The starting design is a 68-residue, three-helix minibinder set against phosphoserine phosphatase 1 from the Rhizobium/Agrobacterium group.

Target sequence: MTRLTWICHGSTAANREARFPLDEPLNEKAVIATQAIAPRFRHADNVFASPTLRTRQTADALGLQPAFSDALADCDFGRWAGRSIAEIQQVEPENLAAWMARPEEAPHGGEAIDAVCTRVNAWLSQRLQAGGHIVAITHAAVIRAAIISTLNAPVASFWIADIEPLAIVHMTSNGSRWSLRVEGTTA

Starting binder sequence: SIDEIRERQFSDWPESELRNFRGEVRLYIREIEAAGEEESAGKLAEYRSMYAVLTRVIAVAERARAAQ

Co-folded model of the target and the binder:
Amino acid sequence: MTRLTWICHGSTAANREARFPLDEPLNEKAVIATQAIAPRFRHADNVFASPTLRTRQTADALGLQPAFSDALADCDFGRWAGRSIAEIQQVEPENLAAWMARPEEAPHGGEAIDAVCTRVNAWLSQRLQAGGHIVAITHAAVIRAAIISTLNAPVASFWIADIEPLAIVHMTSNGSRWSLRVEGTTA
Amino acid sequence: SIDEIRERQFSDWPESELRNFRGEVRLYIREIEAAGEEESAGKLAEYRSMYAVLTRVIAVAERARAAQ
């Protein structure tokens, strides 16, 4: 049995300003909040992280030393990086509609949602029989992709998994498939 | 007005995409509110207005579908 814990990075200025991210650092409150939950992850057997500053800083605040994986990188938002979603809605409304409707398209010139799902599926498949407890420190888009992969849901379901900063999502593998684990109150 | 422009633009969207995008806007509103910064008040007002426009367009689409 493999246990997998997904951790979304802490809040950055991009989160607070509703911008597609560049490589912003964690804000000060996010560092403190991340340090507060660090004891929960002390015994992880393998730790992976996206290579961005915000995920590195989240790992540091948790006291973890990850191996970096490009498969866990955020979606490449191309020319939308650094711009707010309200600005994109005003200046590229047709492209915003396409991004919402067609996961195979990359109207921003970066990475399509389908491509994120493909690389996350591959990352999960490679670890079905890994064993132990894996912690993966990554981004909302990656965790959304992991959830829809595990549920075998349509890609459009990407939009209905709300992943906030420092969200924690658990999965288990029996060796042949991943299951989403929802914790009970008697843990 | 920006609200009128947005209302026309969103009226061309399928209902499911409108609901998904409104969900995204709600997440941004929550994140801005959590920061509690005075500098963000204008952004918060803009996203709340966009949320309201999306809600009106969704309601129109729902009524049109129910009348079929």

Binder helix 1 lies along target Q89, Q90 and P93. Helix 2 supplies most of the interface, crossing a hydrophobic patch formed by target I85, L96 and M100 and pairing charges with target R144, D162 and E164. Helix 3 rests near target E17, A18 and A86. All structures and binding outcomes here are computed predictions, not measurements. Each variant is built on, and compared with, the best design so far, called the incumbent.

The first variant, A35L, replaces a helix 2 alanine that rests against target R16. The swap is predicted to leave the binder holding the target far less tightly. Leucine still meets R16, and its backbone hydrogen-bonds to target K29, but binder E31 loses touch with target N15. The extra bulk may shift this end of the helix.

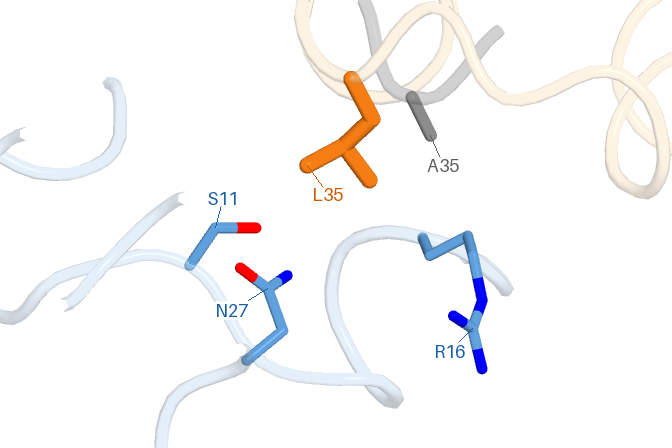
A35L is shown with the old side chain in gray, the new one in orange, and target S11, R16 and N27 in blue. In every panel, a dashed line is a polar contact in that particular model; the discussion ignores those that don't recur across predictions.

K43T shortens a helix 3 lysine that lies against target E17. The variant's predicted affinity comes out far ahead, and it becomes the incumbent. Threonine makes no steady target contact in this structure, while the backbone of binder A35 gains a hydrogen bond to target K29. A shorter side chain may let the binder settle better, though the contacts do not explain so large a gain.

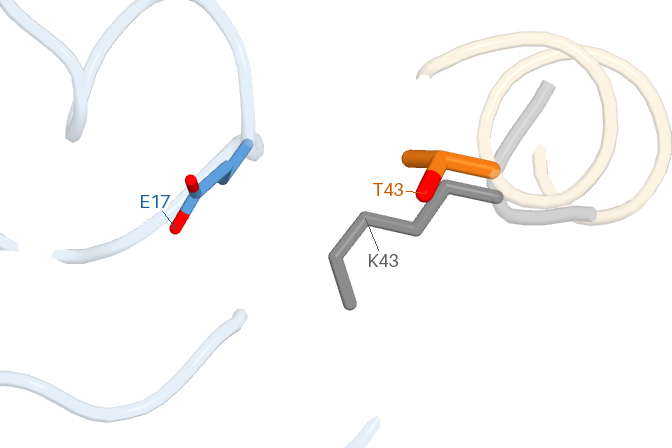
K43T is shown beside target E17.

Y47R replaces a helix 3 tyrosine that touches target A18 and A86 and hydrogen-bonds to the A86 backbone. The change badly hurts predicted binding and is dropped. The variant cannot be placed reliably on the target, so its contacts are unknown. A charged group plausibly suits this small nonpolar surface poorly.

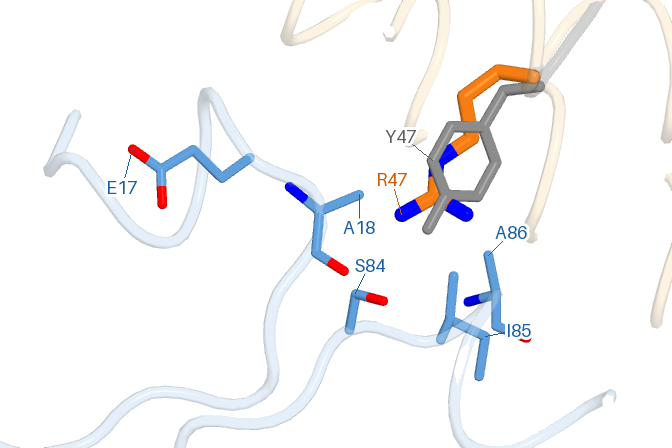
Y47R is laid onto the earlier design's pose, near target E17, A18, S84, I85 and A86.

In helix 1, R6K exchanges an arginine that lies against target Q89 and hydrogen-bonds to it. Per the model, binding moves sharply downward, and arginine stays. Lysine only grazes Q89, and binder I2 and Q9 come away from target Q90 and P93, although binder N20 gains a hydrogen bond to the target M100 backbone. Since the charge is unchanged, arginine's reach and hydrogen-bonding geometry probably hold this helix in place.

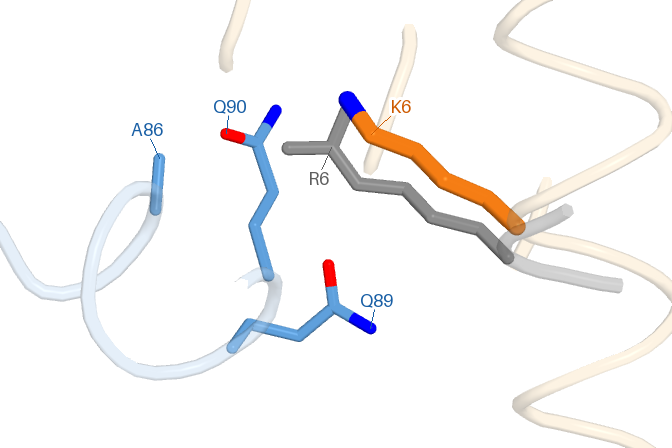
R6K is shown with target A86, Q89 and Q90.

Q9M alters a helix 1 glutamine that hydrogen-bonds to target Q89 and leans on P93. The variant is expected to bind much more weakly than the incumbent and is set aside. No dependable bound arrangement emerges. Methionine cannot reproduce the amide's hydrogen bonding, which may be what this position needs.

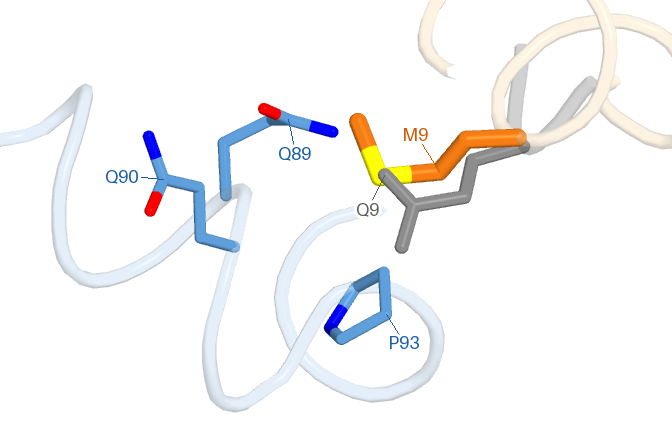
Q9M is overlaid on the earlier design's pose, with target Q89, Q90 and P93.

F21W enlarges the helix 2 phenylalanine seated among target I85, L96 and M100. In the prediction, the swap seems strongly unfavorable to binding, so phenylalanine remains. How the variant would sit is uncertain, but the larger indole ring may not fit a space that accommodates a phenyl ring.

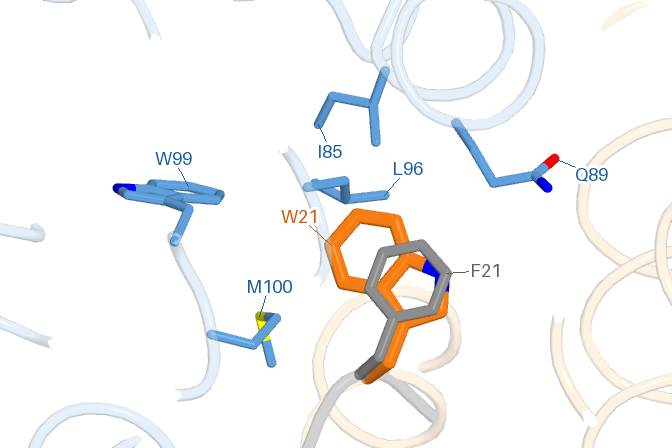
F21W is shown among target I85, Q89, L96, W99 and M100.

Y47L returns to the binder tyrosine that contacts target A18 and A86 and bonds to the A86 backbone. The swap is predicted to leave the binder holding on more tightly, and it joins K43T in the incumbent. Leucine keeps only the A18 contact. Elsewhere, binder N20 settles against target M100 and hydrogen-bonds to its backbone, binder Y28 reaches target N15, and binder E37 lies less closely against target R16. Taken with Y47R, this suggests that nonpolar character matters more here than the tyrosine's hydrogen bond.

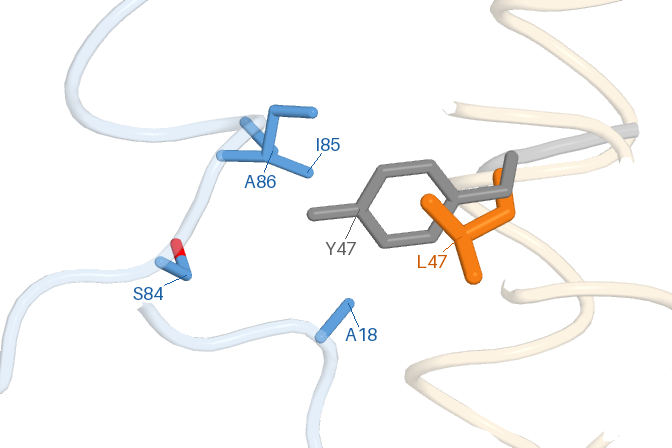
Y47L is shown with target A18, S84, I85 and A86.

S40D puts an acid in place of a helix 3 serine that just brushes target R16. Computed affinity comes out about even, and the incumbent stands. Aspartate forms a salt bridge with R16, as does binder E39, but binder E31 and E37 lose theirs to that arginine, and binder R26 loses its bridge to target D162. The new pairings appear merely to replace old ones.

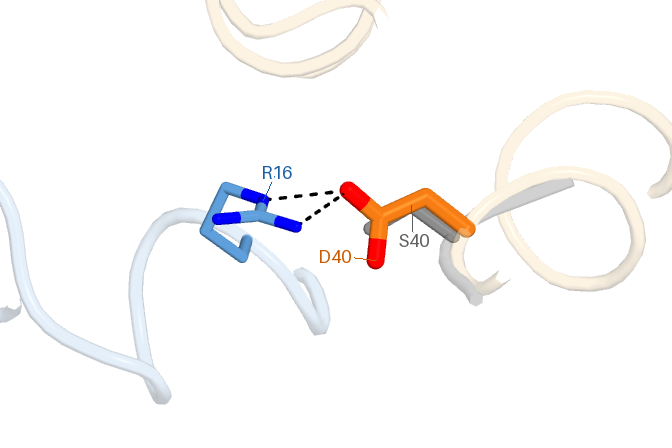
S40D is shown beside target R16.

E24L removes a helix 2 glutamate that forms a salt bridge with target R144 and rests on W159. The change is roughly neutral for predicted binding and is not kept. Leucine makes only glancing contact with target I85, W99, M100 and W159, while binder L27 reaches target E164. Either the salt bridge contributes little or these light contacts make up for it.

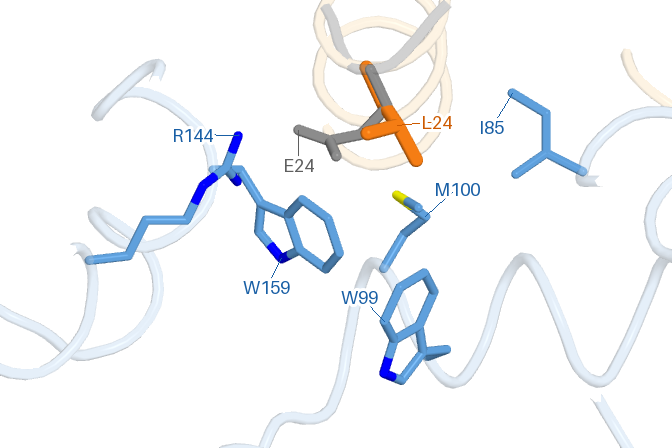
E24L is shown with target I85, W99, M100, R144 and W159.

E17A trims a glutamate early in binder helix 2 that touches target M100 and A101. Modelled binding moves upward, and the swap is carried forward with K43T and Y47L. Alanine sits against target A97 and M100, and binder E24 now meets M100 too. A methyl group probably suits this nonpolar surface better than a carboxylate, which is costly to shield from water.

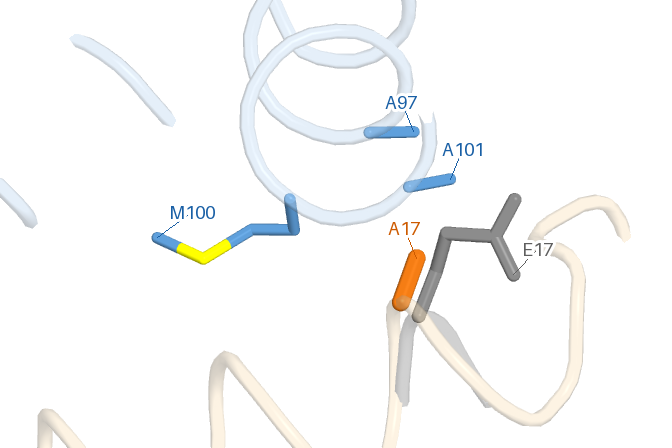
E17A is shown against target A97, M100 and A101.

L27N puts a polar side chain in place of a helix 2 leucine lying against target D162. The variant is expected to bind on par with the incumbent, which keeps its place. Asparagine holds the contact and adds a hydrogen bond to D162. However, binder E24 leaves target M100 and sits near the like charge of D162, and binder R30 loses its salt bridge to target E164. These effects may cancel.

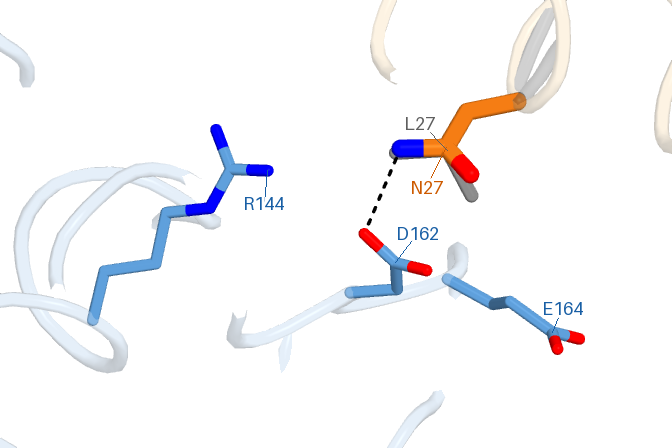
L27N is shown with target R144, D162 and E164.

T55S changes a helix 3 threonine that has no lasting contact with the target. The swap seems inconsequential for predicted binding and is not adopted. Serine makes no lasting contact either, as fits a position outside the interface.

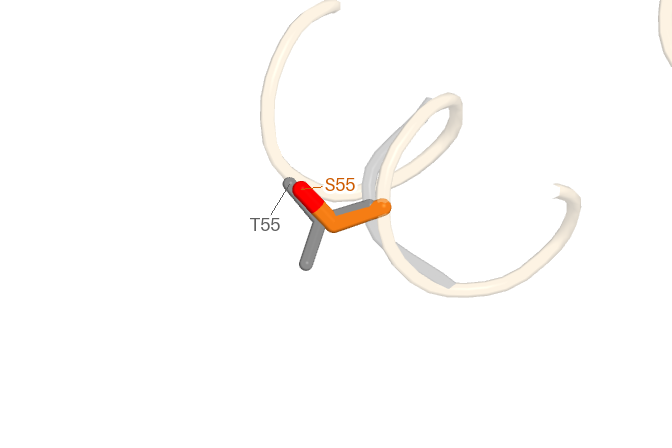
T55S is shown with no target residue close enough to draw.

L27F substitutes an aromatic ring for the binder leucine resting on target D162. The prediction leaves the binder holding the target about as tightly, so leucine stays. Phenylalanine spreads across target D162, I163 and E164, but binder R30 loses its bridge to E164, binder E31 parts from target S11 and N15, and binder E24 sits near the negative D162. The wider footprint seems to be paid for elsewhere.

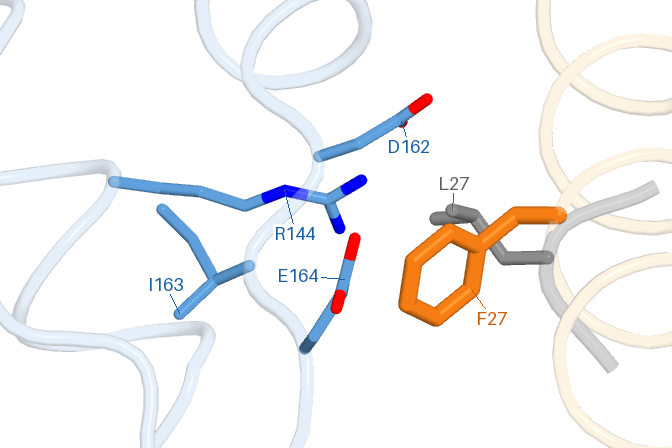
L27F is shown with target R144, D162, I163 and E164.

T43S takes a methyl group from the binder threonine, which in the current incumbent touches target E17. Predicted affinity comes out about level, and threonine is retained. Serine only skims target R16 and E17, and binder E24 loses contact with target M100. The earlier gain at this position thus probably owes more to removing lysine than to anything specific to threonine.

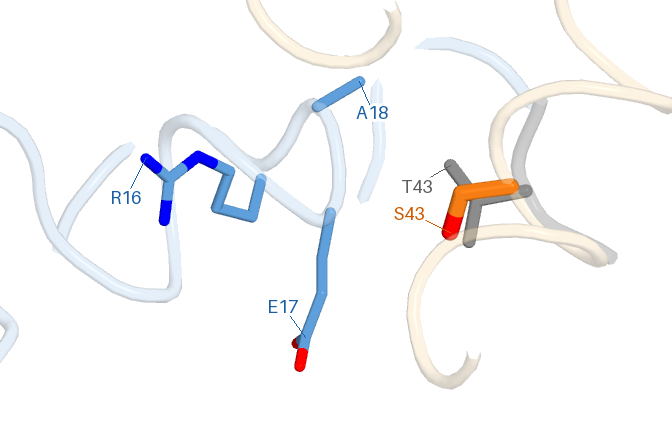
T43S is shown near target R16, E17 and A18.

Y28N shrinks a helix 2 tyrosine that spans target N15, A18 and I85. The change is about neutral for computed binding, and the incumbent is unchanged. Asparagine keeps only A18, binder M50 gains contact with target Q89, and binder E31 loses its salt bridge to target R16. The ring appears dispensable, although the contacts do not make clear why.

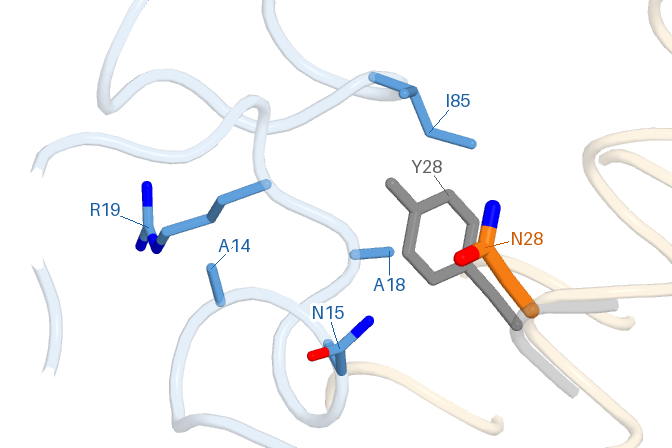
Y28N is shown with target A14, N15, A18, R19 and I85.

The best design overall is E17A/K43T/Y47L. It is predicted to bind far better than the start, and its interface is modelled with confidence.

Final binder sequence: SIDEIRERQFSDWPESALRNFRGEVRLYIREIEAAGEEESAGTLAELRSMYAVLTRVIAVAERARAAQ

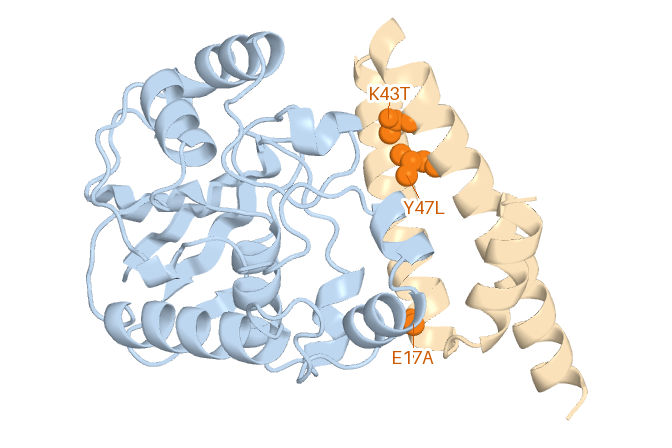
The whole final complex is shown with the target in pale blue, the binder in pale orange, and the E17A/K43T/Y47L side chains as orange spheres.

Against this target, the predictions favor a polar anchor beside a closely fitted hydrophobic center. Binder R6 and Q9 provide the anchor by hydrogen-bonding to target Q89, and even lysine is a poor substitute at position 6. Binder F21 fills the patch at target I85, L96 and M100, flanked by binder W13, which was not varied. Around that center, the favored binder side chains are compact: alanine at 17 and 35, threonine or serine at 43, and a nonpolar leucine at 47, facing target A18 and I85.

Binder positions 24, 27, 28, 40 and 55 tolerate the swaps tried, and an added hydrogen bond at 27 or salt bridge at 40 brings no predicted gain. The predictions argue against extra bulk at binder positions 21 and 35, long positive side chains at 43 and 47, and giving up the hydrogen bonds to target Q89.